A minibinder for the SunI-like PH domain protein of the Bacillus cereus group

The binder covers a surface of beta strands and adjoining loops on its target, the sublancin immunity protein SunI-like PH domain-containing protein from the Bacillus cereus group. Hydrophobic side chains lie there beside polar residues and accessible backbone groups. All structures and binding effects described here come from computation rather than measurement.

Target sequence, possibly one domain of the protein: MLQVHVEKREEILKIEWQTAEIYIPLQEIVEITDDCMTCINMDCVANIGSSLYMDEKVMIKTKKLCYVLFGIDKYFILNKINL

Starting binder, 79 residues: GKRVKKAFLRRLANDPDITGAQGVQKVKAFVRKDLASPMFQLMLQQAERAERMVNQSKTEAEAKRYFMGFLDTLLNYLQ

In silico complex, binder last:
Amino acid sequence: MLQVHVEKREEILKIEWQTAEIYIPLQEIVEITDDCMTCINMDCVANIGSSLYMDEKVMIKTKKLCYVLFGIDKYFILNKINL
Amino acid sequence: GKRVKKAFLRRLANDPDITGAQGVQKVKAFVRKDLASPMFQLMLQQAERAERMVNQSKTEAEAKRYFMGFLDTLLNYLQ
């Protein structure tokens, strides 16, 4: 699977890629953006997705981790969570 | 830090004698050294999922494939 798959389930954002299944409670999400500066002050960044899509990315910032999803449009994520 | 984590994972990936089950247990032991780390907490969650998939595998070849995919996913997190 080259494409990152994103789904909303109840109050949880589910992210799938290869063997990864990541569940992010919506309450933990601070920001969803394509601005690369949003994760500057975080120690932990987790990259999710194929290097083939390195030019298109969205950042999901939480209190503890910044998740960087490749090949996903910001508005696709926002539509999934109704924002 | 990040270089140490990558080196550990690459060593496991290059071990021809490691089984899928042995590999998952080695990763779990490694990340348990610092569970205050959010990255290690994420890696532990993925290791527990990989453990279930490895344990459900019918052959060692299948178990090893799940383990190798799991390592690739973790290395991707750290890129």
């Amino acid at each position: 699977m080259l494409q990152v798959h994103v789904e909303k389930r109840e109050e949880i954002l589910k992210i799938e890629w290869q063997t990864a299944e990541i569940y992010i409670p919506l309450q933990e999400i601070v920001e969803i953006t394509d601005d690369c500066m949003t994760c500057i002050n975080m120690d932990c960044v987790a990259n999710i997705g194929s290097s083939l899509y390195m030019d298109e990315k969205v950042m999901i910032k939480t209190k503890k981790l910044c998740y960087v999803l490749f090949g996903i449009d910001k508005y696709f994520i926002l539509n999934k969570i109704n924002l | 830090g990040k270089r140490v984590k990558k080196a550990f994972l690459r060593r496991l990936a290059n071990d021809p004698d490691i089984t899928g089950a042995q590999g998952v247990q080695k990763v779990k032991a490694f990340v348990r050294k610092d569970l205050a780390s959010p990255m290690f907490q994420l890696m532990l969650q993925q290791a527990e999922r990989a453990e279930r998939m490895v344990n459900q595998s019918k052959t060692e070849a299948e178990a090893k494939r799940y383990f190798m995919g799991f390592l690739d996913t973790l290395l991707n997190y750290l890129q």

The binder meets this surface mainly through helices 3 and 4. Each round tests one swap in the binder against the baseline, meaning the best design so far.

1. R49->L, in helix 3, is computed to be strongly unfavorable. The arginine lies against target E21, forms a salt bridge with it and hydrogen bonds to the backbone of target T19. Leucine can supply neither polar interaction, which may be why the variant has no reliable placement on the target.

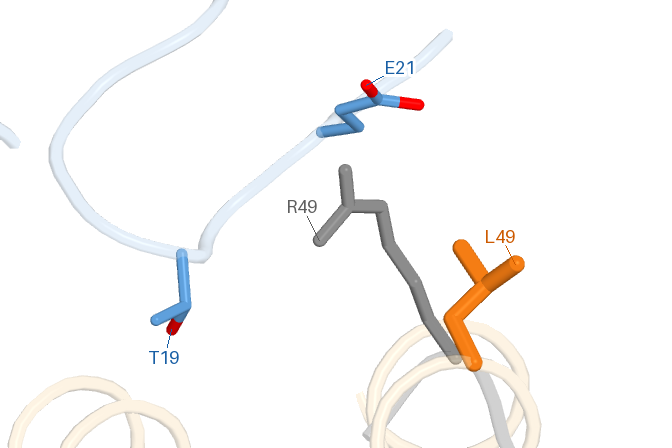
R49->L overlaid on the earlier pose, with the old side chain gray, the new one orange and target T19 and E21 blue. Dashes in these pictures mark polar contacts in a single prediction; the text goes by what most predictions agree on, which may be fewer bonds.

2. Q79->I, at the binder's C terminus, is computed to be about neutral. Glutamine rests on target N47, while isoleucine finds no lasting partner. Binder Y77 gains contact with target W17, but binder T73 leaves target A20, and binder N76 loses target W17 and its bond to the target N47 backbone. The terminal side chain appears dispensable, and the baseline keeps Q79.

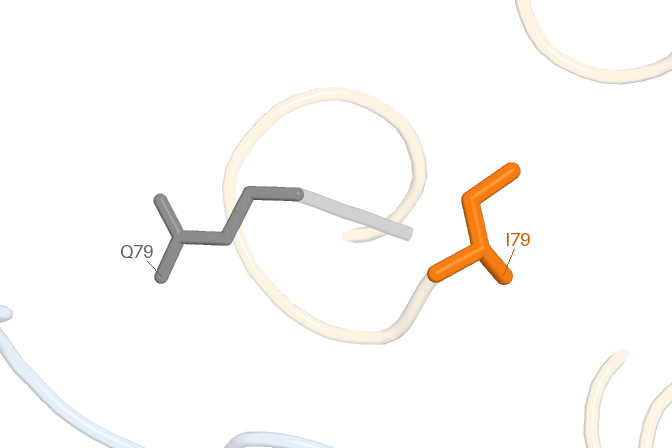
Q79->I with the old binder overlaid on the new pose and no target residue near enough to draw.

3. For G69->R, in helix 4, the effect is computed to be strongly favorable. Glycine only grazes target Q18 and T19, whereas arginine packs against both loop residues. Binder F70 also gains contact with target T19, and binder T73 with target W17. The long side chain probably fills space beside the loop, and replacing glycine may also steady the helix. R69 joins the baseline.

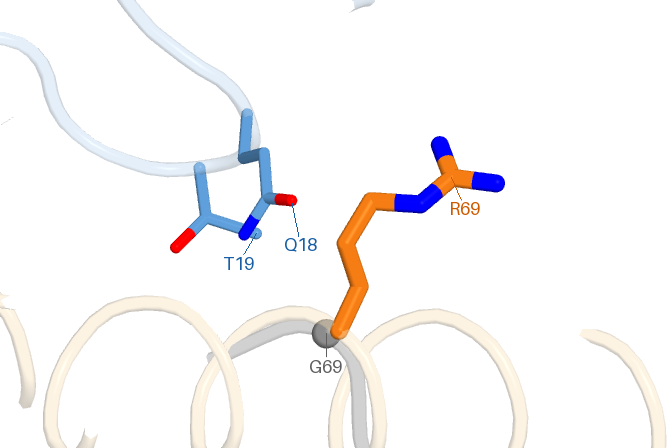
G69->R beside target Q18 and T19.

4. N76->L, further along helix 4, is computed to be unfavorable by a wide margin. Asparagine sits against target W17 and hydrogen bonds to the backbone of target N47 and G49. With leucine, no dependable complex is predicted. The two side chains are similar in size, so the missing amide is the likely cause.

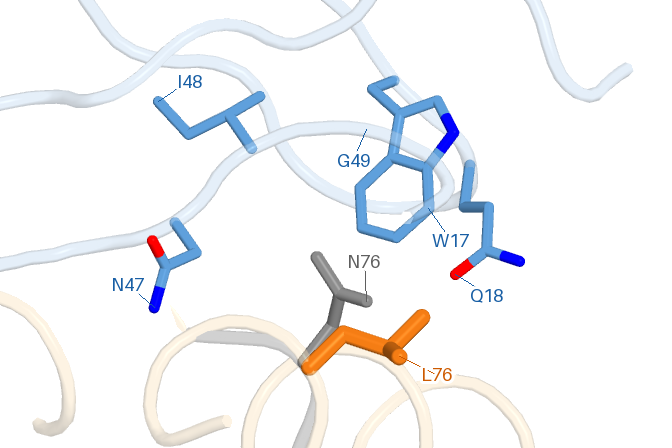
N76->L among target W17, Q18, N47, I48 and G49.

5. The helix 4 swap F70->K is computed to be highly unfavorable. Binder F70 touches target T19 in the baseline, and the lysine variant cannot be placed with confidence. Trading an aromatic ring for a flexible, charged chain may disturb that contact or the binder's own packing.

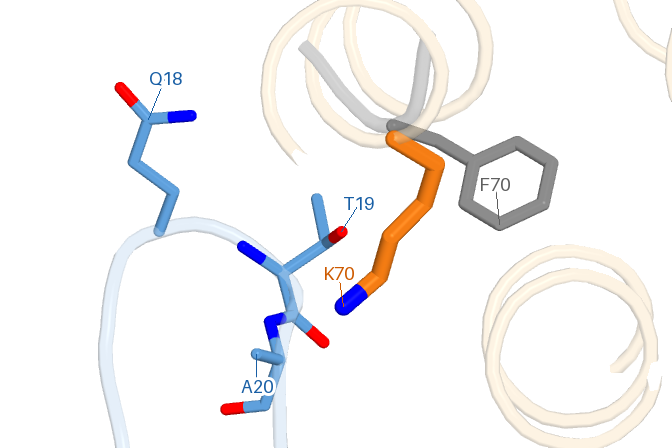
F70->K overlaid on the earlier pose, near target Q18, T19 and A20.

6. Shortening a helix 3 side chain with L42->V is computed to be unfavorable. Leucine reaches the hydrophobic target residues I22 and L65, but valine only brushes target L65 and Y67. Contacts also disappear between binder P38 and target L65, binder F70 and target T19, and binder Y77 and target A46. Valine seems too short for this patch, loosening the fit of both helices.

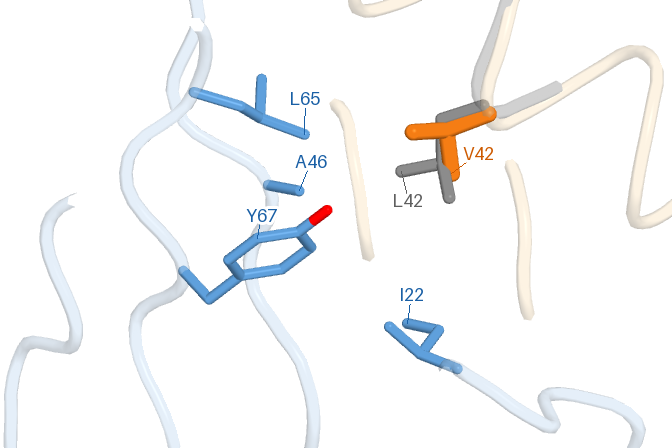
L42->V with target I22, A46, L65 and Y67.

7. T73->H, in helix 4, is computed to be strongly unfavorable. Threonine fits against target W17 and A20 while hydrogen bonding to target Q18 and T19, including the latter's backbone. The histidine variant has no trustworthy bound arrangement. Although histidine can form hydrogen bonds, its ring is probably too bulky for a site that suits a small hydroxyl side chain.

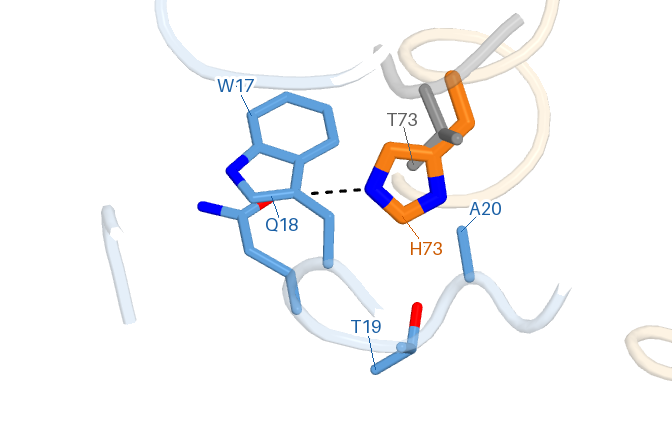
T73->H beside target W17, Q18, T19 and A20.

8. M39->I, in helix 3, is computed to make little difference. Isoleucine keeps methionine's contact with target A46 and also reaches target L65. Either hydrophobic side chain seems adequate, and the added contact brings no clear predicted benefit. M39 stays in the baseline.

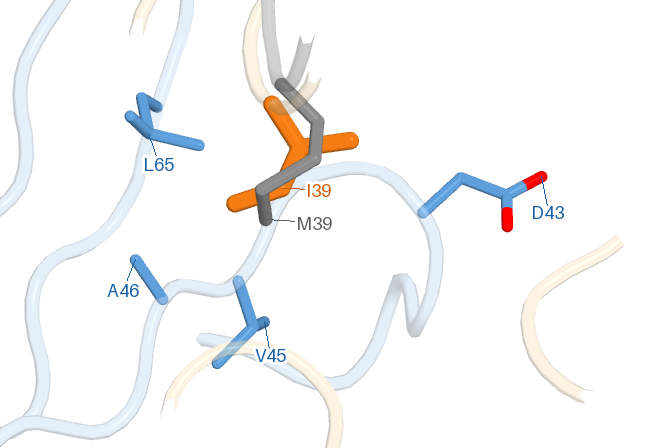
M39->I near target D43, V45, A46 and L65.

9. With R49->H, the change is computed to be strongly unfavorable. In the current baseline, arginine still lies along target E21 and pairs with its charge. Histidine is shorter and mostly uncharged at neutral pH, so it is unlikely to preserve that salt bridge. The variant's position on the target is uncertain.

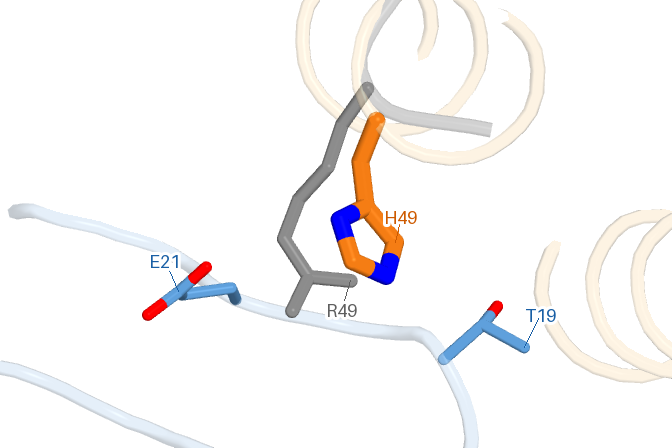
R49->H overlaid on the earlier pose, with target T19 and E21.

10. R49->Y, at the same position, is computed to be unfavorable. Tyrosine gives up target E21 for target I12 and Y23, and the binder shifts. Binder Q41 meets target C44, binder L42 meets target Y67, and binder Q45 hydrogen bonds to target T62. Meanwhile, binder P38 leaves target K64 and L65, and binder M39 leaves target A46. The alternative contacts may explain why tyrosine costs less than leucine or histidine, but arginine remains in the baseline.

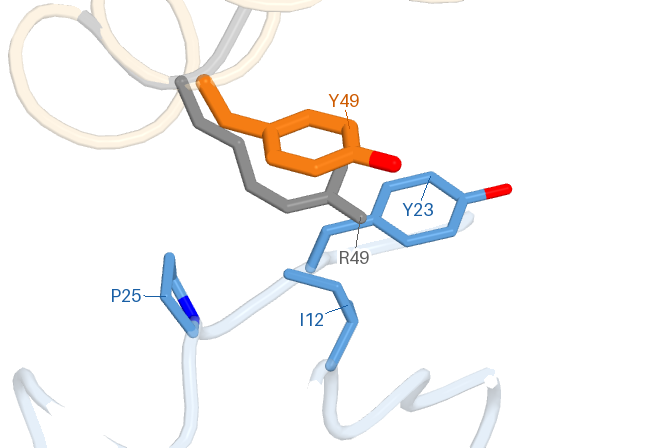
R49->Y with the old binder overlaid on the new pose, near target I12, Y23 and P25.

11. In helix 4, R69->I is computed to be unfavorable. Isoleucine touches target Q18 and T19 just as arginine does, so those partners alone do not explain the result. Nearby, binder Y66 and F70 lose contact with target T19 while binder M53 gains it. Arginine's longer, more flexible chain may allow better packing around the loop than either branched isoleucine or tiny glycine.

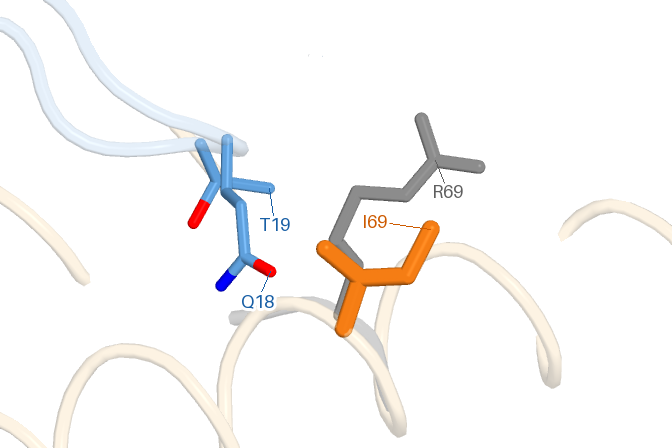
R69->I beside target Q18 and T19.

12. P38->F, in helix 3, is computed to be roughly neutral. Proline contacts target C44, K64 and L65, and phenylalanine keeps K64 and L65 without C44. This part of the interface apparently has room for a larger ring but gains nothing from it, so the baseline retains proline.

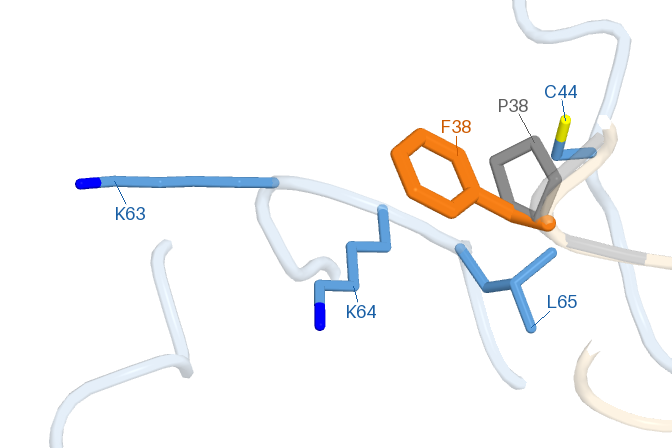
P38->F with target C44, K63, K64 and L65.

13. The swap Q46->M, in helix 3, is computed to be very unfavorable. Glutamine hydrogen bonds to the backbone of target E21, and with methionine no convincing bound pose emerges. Methionine has comparable reach but no amide, which suggests that the hydrogen bond matters more here than filling space.

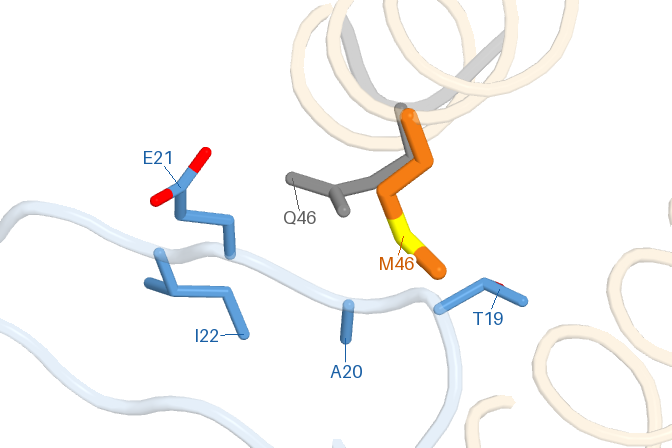
Q46->M alongside target T19, A20, E21 and I22.

14. D72->T, in helix 4, is computed to be strongly unfavorable. Aspartate hydrogen bonds to target Q18, while the threonine variant cannot be reliably positioned. Polarity alone seems insufficient, as a hydroxyl on a branched side chain lacks the carboxylate's reach and charge. Threonine may also suit the helix less well.

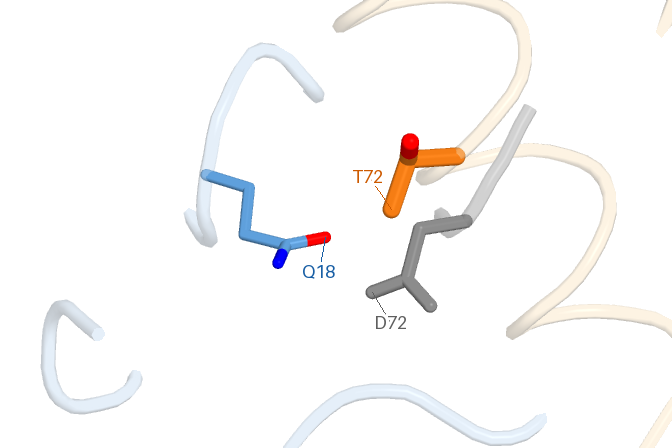
D72->T next to target Q18.

15. Y77->F, in helix 4, is computed to be favorable by a large margin. Both rings pack against target A20, I22 and I48, and both residues hydrogen bond through their backbone to target N47. Only the contact with target A46 disappears, so the contacts do not readily explain the gain. One possibility is that tyrosine's hydroxyl is costly to bury in this hydrophobic patch. F77 is carried forward alongside R69.

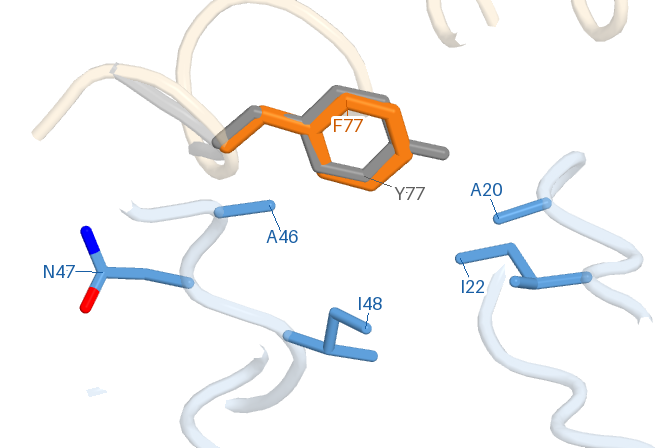
Y77->F among target A20, I22, A46, N47 and I48.

16. F77->Q is computed to be unfavorable against that baseline. Glutamine keeps the backbone-to-backbone bond with target N47 but loses the other bond to it and the packing against target A20, I22 and I48. Binder Q46 also loses its bond to the target E21 backbone. Together with the tyrosine result, this suggests that the patch prefers a large, wholly nonpolar side chain.

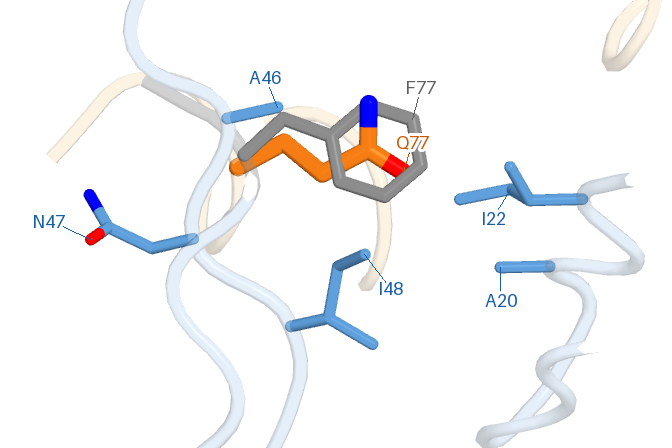
F77->Q among target A20, I22, A46, N47 and I48.

The best design in the series is the round 15 variant, which carries G69->R/Y77->F. The pair is computed to be strongly favorable relative to the start, and the interface is predicted with confidence.

Final sequence: GKRVKKAFLRRLANDPDITGAQGVQKVKAFVRKDLASPMFQLMLQQAERAERMVNQSKTEAEAKRYFMRFLDTLLNFLQ

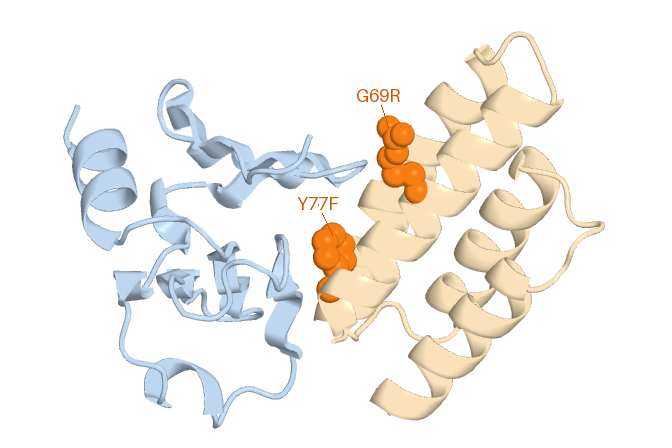
The whole final complex, with the target pale blue, the binder pale orange and the side chains from G69->R/Y77->F as orange spheres.

The predictions favor a binder that covers the target's hydrophobic patch and satisfies the polar groups around it. On the hydrophobic side, binder position 77 does best with phenylalanine against target A20, I22 and I48, and position 42 with leucine's reach toward target I22 and L65. At the target's Q18 and T19 loop, the preferred binder residues are a long arginine at 69, an aromatic ring at 70, a carboxylate at 72 and a small hydroxyl side chain at 73. Binder Q46 and N76 supply amides for the target backbone, and binder R49 supplies a positive charge for target E21.

Binder positions 38, 39 and 79 each tolerate the one alternative tested, without clear gain. Elsewhere, the predictions argue against replacing the amides or R49 with side chains that cannot make their polar bonds, putting threonine at 72, crowding position 73, shortening 42 or 69, placing lysine at 70, or bringing a polar group into the patch beneath 77.